# Designing a minibinder for an archaeal MCM protein

The target is the minichromosome maintenance protein MCM from Candidatus Woesearchaeota archaeon.

Target sequence, possibly a single domain: MDEEEFEELMRRQRMALRAVANESETDSKIKLMDIINNLVTDRNKKVHKEAVLIEAQLEGMSESEVERVLIMLKEDHMIMEPEPGFIKRA

Starting binder sequence: PSAEERHELNIKAYKEFQEGAEKITEEVAKKILREGGSIKEYEDMALERLEKLLEKYAEKYGLDDNMRSVLKQGFNVAVDDVINILRAMQ

Predicted starting complex, target first:
Amino acid sequence: MDEEEFEELMRRQRMALRAVANESETDSKIKLMDIINNLVTDRNKKVHKEAVLIEAQLEGMSESEVERVLIMLKEDHMIMEPEPGFIKRA
Amino acid sequence: PSAEERHELNIKAYKEFQEGAEKITEEVAKKILREGGSIKEYEDMALERLEKLLEKYAEKYGLDDNMRSVLKQGFNVAVDDVINILRAMQ
């Protein structure tokens, strides 16, 4: 039944997202980059910085930690700010 | 409310809305699969329901246009994630 296949594919997707939870010194950059990647979709060509901030805070990052990591990601050319308040992948 | 209180309300709204959005997209997808509907039919129905849910949360939490746009970006992720699964099933 197609519904069973849908549920299995949803389960696989959830498991793949779960495999990313890992704590290390570079872990904050990886975590934030994963948040940005999940927010960029066919509909969301650029993402609100506020959405990134909220998602990261829900995962336990402080606001100051998010801002610091965003600066590092920009300096590393992994992201860019095409307009004030928006982020896209570099 | 104070800036801190507004931020906390925005986080709460985002979290609750996103949980509802994920449930709606899954429910609509299962309905479309049971009825033999198309991905386009899923998309149209999901977007319609999510816009209505967004208006409820915007009113409940007093969200401004920017935060409404942030919530919409969040539900676009849920919509597109399910579209990708439905495409993989074809």
């Amino acid at each position: 039944m197609d519904e069973e296949e849908f549920e299995e594919l949803m389960r696989r997707q959830r498991m793949a997202l779960r495999a990313v939870a890992n704590e290390s010194e570079t872990d904050s950059k990886i975590k934030l980059m994963d948040i940005i990647n999940n927010l960029v979709t066919d509909r969301n060509k650029k993402v609100h910085k506020e959405a990134v901030l909220i998602e990261a805070q829900l995962e336990g990052m402080s606001e100051s930690e998010v801002e610091r990591v965003l600066i590092m990601l920009k300096e590393d050319h992994m992201i860019m700010e095409p307009e004030p308040g928006f982020i896209k992948r570099a | 409310p104070s800036a801190e209180e507004r931020h906390e309300l925005n986080i709460k709204a985002y979290k609750e809305f996103q949980e509802g959005a994920e449930k709606i997209t899954e429910e609509v997808a299962k309905k479309i699969l049971r009825e033999g509907g198309s991905i386009k039919e899923y998309e149209d129905m999901a977007l319609e329901r999510l816009e209505k849910l967004l208006e409820k949360y915007a009113e409940k939490y007093g969200l401004d246009d920017n935060m409404r746009s942030v919530l919409k970006q969040g539900f676009n992720v849920a919509v597109d994630d399910v579209i990708n699964i439905l495409r993989a099933m074809q």

All structures and binding outcomes here are computed predictions, untested by experiment.

## The helical face around target F6 and the R43 loop

The first variant makes E26Y and E43Q in the binder. E26 rests on target M10 and forms a salt bridge with target R14, while E43 pairs with target R43. Versus the starting sequence, the initial working design, the variant is predicted to bind worse. Y26 touches target F6 and M10, but both salt bridges become hydrogen bonds, probably a poorer match for the two arginines. Neither edit is kept.

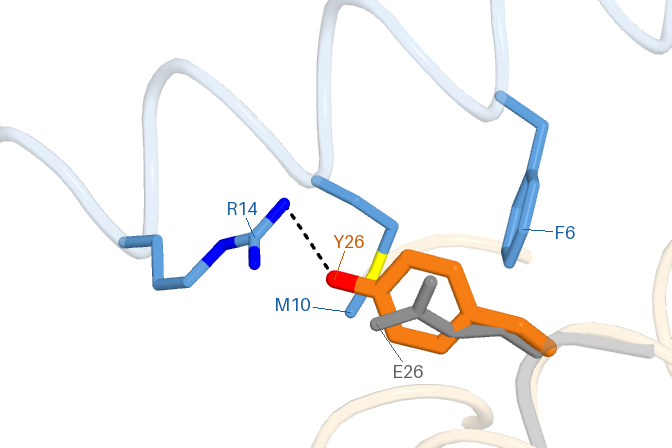
Binder edit E26Y beside target F6, M10 and R14, with the old side chain gray, the new one orange and target residues blue. These views use one predicted model apiece and draw its polar contacts as dashes; the description keeps to bonds found in a majority of the models.

A29L enlarges an alanine lying against target F6, and N76Q lengthens an asparagine that touches target R43 and hydrogen-bonds to N44. Set against the working design, this variant has far inferior predicted binding. Neither new residue holds a contact, the binder shifts, and its salt bridges to target R14 and E7 disappear. One or both sites may lack room for a longer side chain.

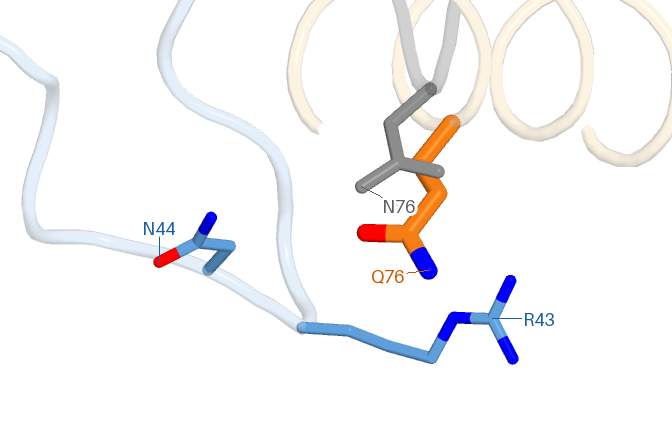
Binder edit N76Q beside target R43 and N44.

V77I alters a contact with target L39 and T41, while M89D replaces a methionine lying across target D2, E5, F6 and L9. With these edits, the complex is expected to form less readily. I77 keeps the same partners, but D89 leaves its patch for target M1. A carboxylate plausibly suits that greasy, acid-edged patch poorly, though I77 may contribute.

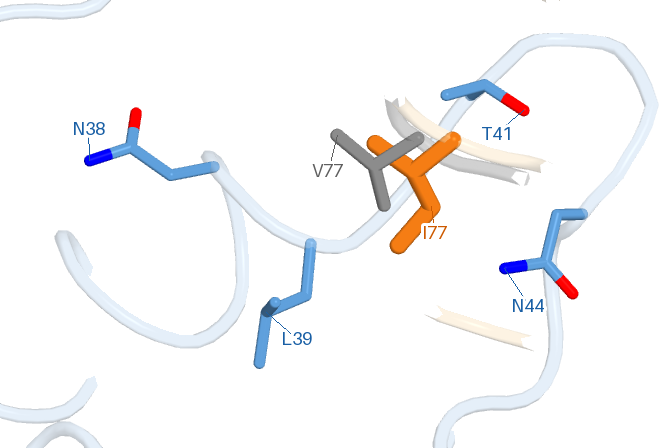
Binder edit V77I among target N38, L39, T41 and N44.

E26K reverses the charge facing target R14, and V77E puts an acid where valine meets target L39 and T41. The model expects binding to fall sharply. It finds no reliable placement for the binder, so new contacts cannot be read. Repulsion from the arginine and burial of a charge against the leucine are both plausible causes.

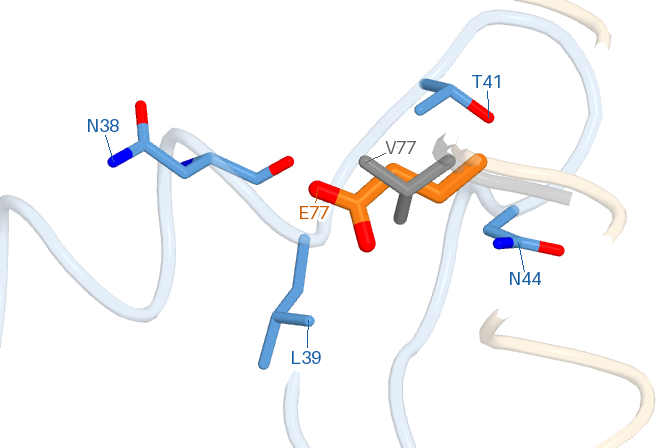
Binder edit V77E with target N38, L39, T41 and N44.

## The target's I54 helix and surrounding polar contacts

Y14I replaces a tyrosine that lies on target I54 and E55 and hydrogen-bonds to the latter. Its companion, I83Y, enlarges a residue that only grazes target R43. What follows for predicted binding is severe impairment. Again the binder has no dependable modelled position. Losing the ring's broad contact could be responsible, as could crowding at binder position 83.

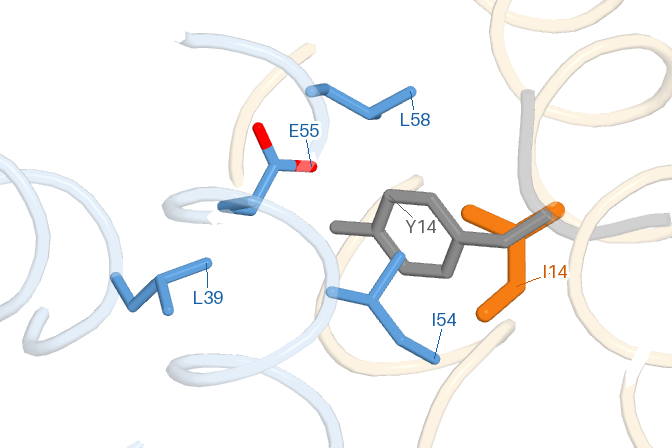
Binder edit Y14I with target L39, I54, E55 and L58.

E26M and E43Y replace the glutamates paired with target R14 and R43. Compared with the working design, the variant is predicted to bind much worse. M26 lies against target F6 and M10, and Y43 against target R43, but neither salt bridge survives. The setback exceeds that of E26Y with E43Q, perhaps because that pair still offers the arginines hydrogen bonds.

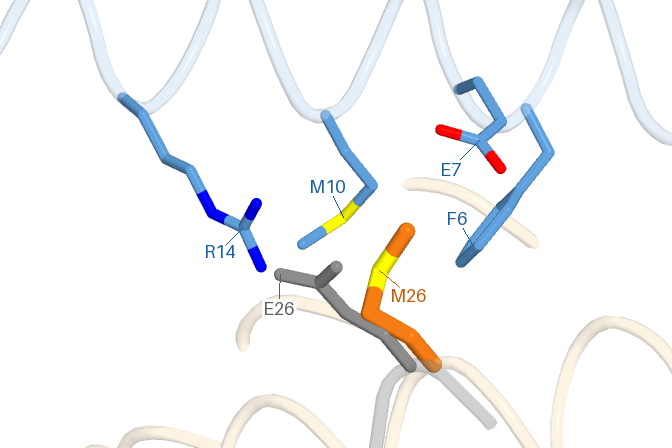
Binder edit E26M beside target F6, E7, M10 and R14.

N76F changes the amide bonded to target N44, and V79A trims a valine at the fringe of target R43. This variant's computed binding proves far inferior to the working design's. F76 still touches target R43 but cannot supply the hydrogen bond, and A79 has no lasting contact. Together with N76Q, this suggests that the loop prefers asparagine's particular reach and polarity, although neither edit is tested alone.

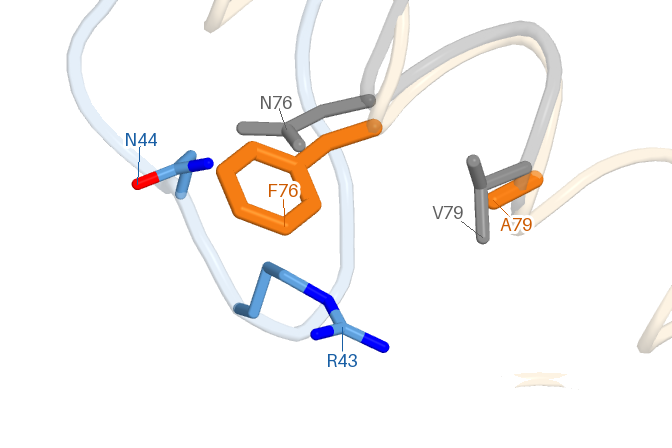
Binder edits N76F and V79A beside target R43 and N44.

Y14F removes the hydroxyl from the tyrosine bonded to target E55, and R34K swaps the arginine paired with target E3. After these edits, the complex is predicted to form less readily. F14 still covers target I54 and E55, without the hydrogen bond, and K34 makes no stable contact. Each conservative swap thus gives up a polar interaction, and either loss could matter.

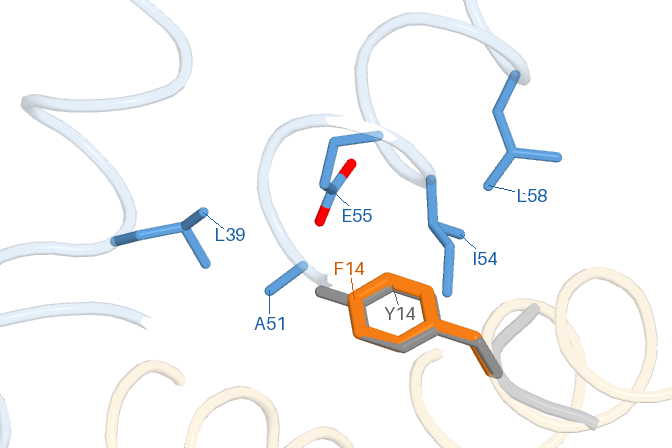
Binder edit Y14F among target L39, A51, I54, E55 and L58.

N66A shortens a residue that skims target H48 and E50. Q73Y replaces a glutamine that fits against target N44, V47 and H48 and hydrogen-bonds to the backbone of K46 and H48. For this pair, binding is expected to fall. A66 remains marginal. Y73 keeps a main-chain bond to target N44 and reaches target F86, but loses the bonds to the loop's backbone, which added ring contact probably cannot replace.

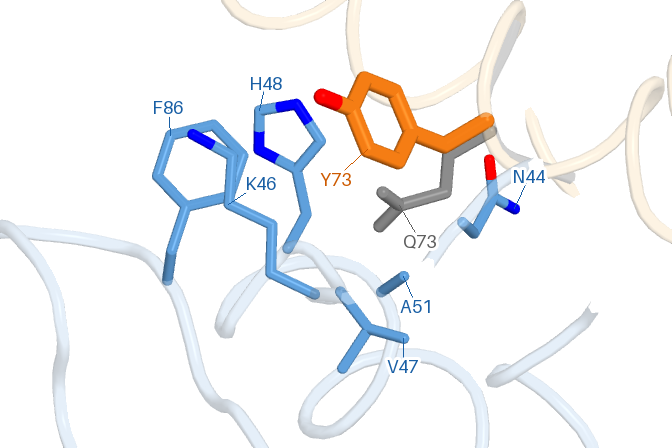
Binder edit Q73Y among target N44, K46, V47, H48 and F86.

I11Y puts a ring where isoleucine meets target I54 and L58, and E26L replaces the acid facing target R14. The predicted consequence is impaired binding. Y11 keeps the same partners, while L26 touches target F6 and M10 without engaging R14. Every replacement of E26 has accompanied a setback, which points to the missing charge without clearing Y11.

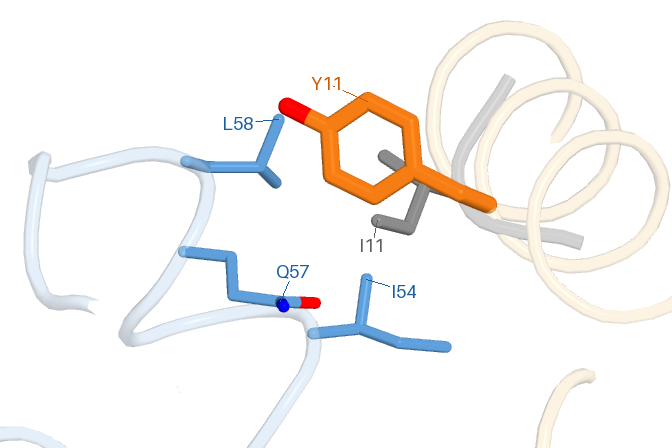
Binder edit I11Y beside target I54, Q57 and L58.

## The acidic rim at target E50 and E3

N10E changes an asparagine just brushing target E50 and I54, and K60E reverses a charge with no regular target contact. The variant is predicted to bind about as well as the working design, which stays unchanged. E10 sits near the like charge of target E50, E60 stays clear, and binder I11 gains contact with target Q57. Any repulsion seems small or offset.

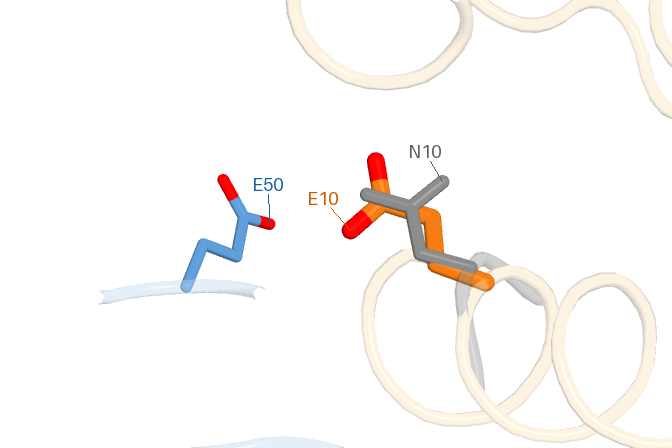
Binder edit N10E beside target E50.

R34K again replaces the partner of target E3, now with L47N at a leucine that scarcely reaches target R43. Against the working design, modelled binding is inferior. Neither new residue holds the target, and packing is lost between binder L33 and target D2 and between binder E43 and target R43. Both R34K variants lose the same salt bridge, suggesting that arginine's reach matters.

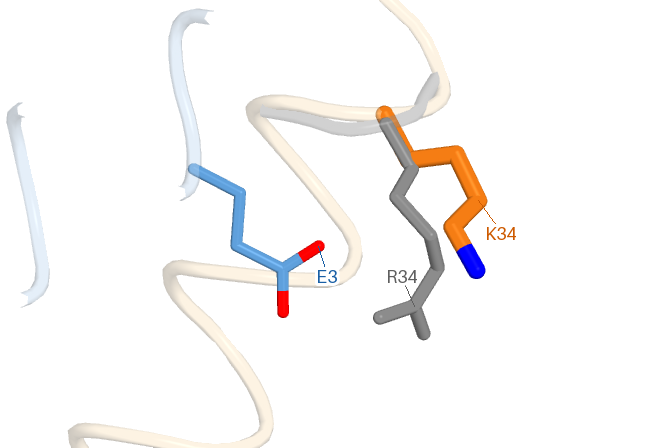
Binder edit R34K beside target E3.

## Around target H48 and the F6 patch

V70I enlarges a valine seated on target H48, E50 and A51, while Q73E charges the glutamine bonded to the backbone of target K46 and H48. With both edits, the complex is predicted to form more readily, and this variant becomes the working design.

I70 keeps the same neighbours and may fill the space more fully. E73 gives up the bond to target K46 but bonds to both the backbone and the side chain of target H48. That histidine also gains a bond from binder N66 while losing contact with binder S69. A carboxylate is a good acceptor for histidine, so the rearranged network may help, but the two edits' effects cannot be separated.

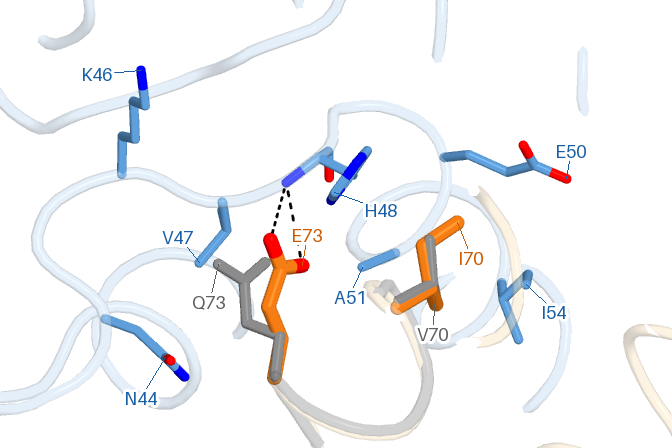
Binder edits Q73E and V70I among target N44, K46, V47, H48, E50 and A51.

A13V enlarges a residue with no consistent target contact, and M89L replaces the methionine over target D2, E5, F6 and L9. The model expects binding to rise, and both edits are carried forward. L89 retains target E5, F6 and L9, binder V82 gains target M10, and binder M67 loses target I54. Leucine may suit the patch by staying nonpolar, unlike aspartate, while being less flexible than methionine. V13 stays off the target but could help indirectly.

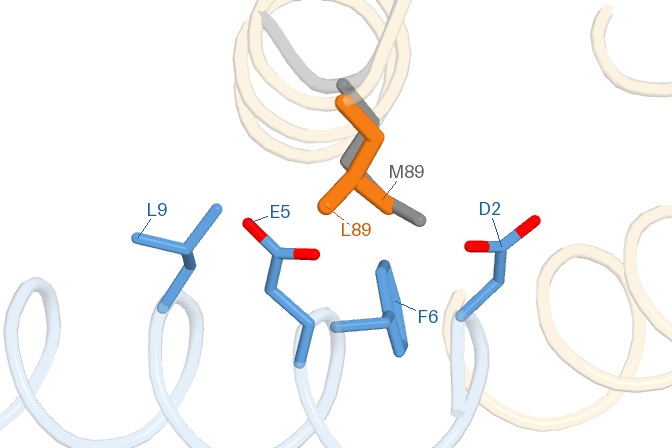
Binder edit M89L among target D2, E5, F6 and L9.

H7Q replaces a histidine that now touches target L53 and hydrogen-bonds to Q57, and N10R replaces an asparagine now bonded to target E50. Essentially no net effect on predicted binding follows, and neither edit is adopted. Q7 keeps the bond but loses target L53, while R10 forms a salt bridge with target E50. Gain and loss may cancel, or charge at binder position 10 may matter little, as the N10E variant also suggests.

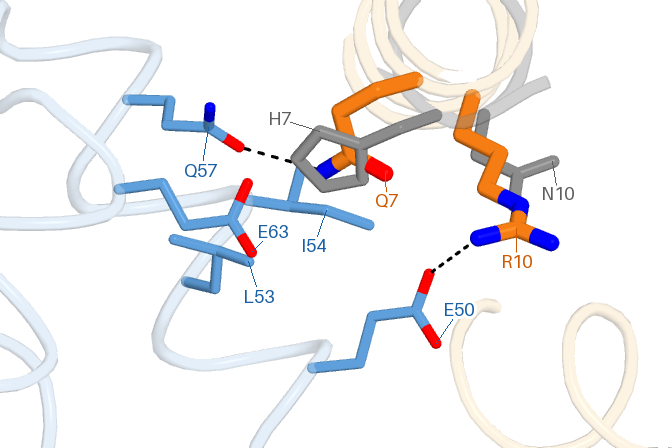
Binder edits H7Q and N10R near target E50, L53, I54 and Q57.

N66L replaces the asparagine now hydrogen-bonded to target H48 and E50, and I70V restores valine against target H48, E50 and A51. Versus the working design, the variant is predicted to bind worse. L66 touches the same target residues without bonding to them, and V70 keeps its partners with less bulk. Lost hydrogen bonds, looser packing or both could explain the result.

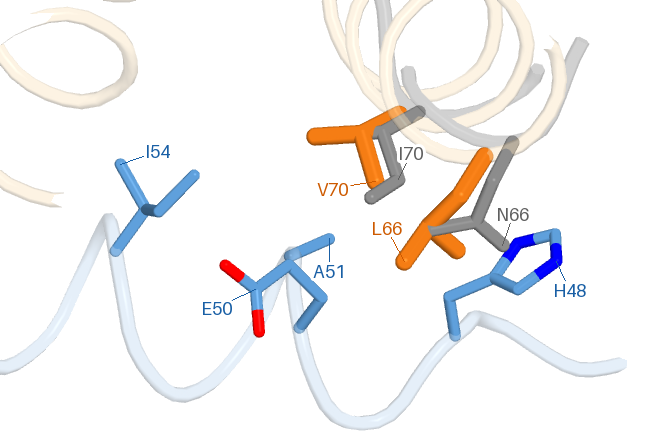
Binder edits I70V and N66L among target H48, E50, A51 and I54.

## The whole interface

The best design carries A13V, V70I, Q73E and M89L. Its interface is confidently modelled, and its predicted binding is far better than that of the start.

Final binder sequence: PSAEERHELNIKVYKEFQEGAEKITEEVAKKILREGGSIKEYEDMALERLEKLLEKYAEKYGLDDNMRSILKEGFNVAVDDVINILRALQ

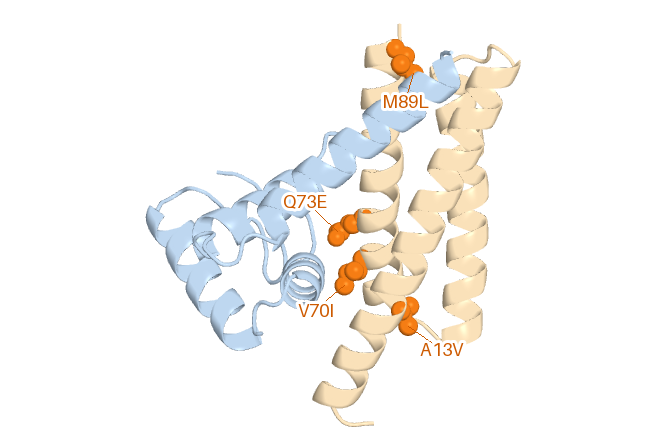
The final complex, with the target pale blue, the binder pale orange and side chains that differ from the start as orange spheres.

Because the edits come in pairs, preferences at single positions are inferences. Over target F6, L9 and M10, the predictions favor a nonpolar binder surface: a small A29 and leucine at 89, alongside the unedited L33, V82, I85 and L86. Target I54 and L58 are covered by binder I11 and Y14, whose hydroxyl can also bond to target E55.

Along the target's T41 to H48 loop and its flanks, the predictions favor closely fitted polar groups at binder N66, E73 and N76, beside the unedited D80, with branched nonpolar residues at I70 and V77. They also favor keeping the charge pairs of binder E26, R34 and E43 with target R14, E3 and R43, respectively. Binder positions 7, 10 and 60 appear more tolerant.

The predictions argue against trading the favored salt bridges and loop hydrogen bonds for nonpolar bulk, enlarging binder positions 29 and 76, or placing acids at binder positions 77 and 89.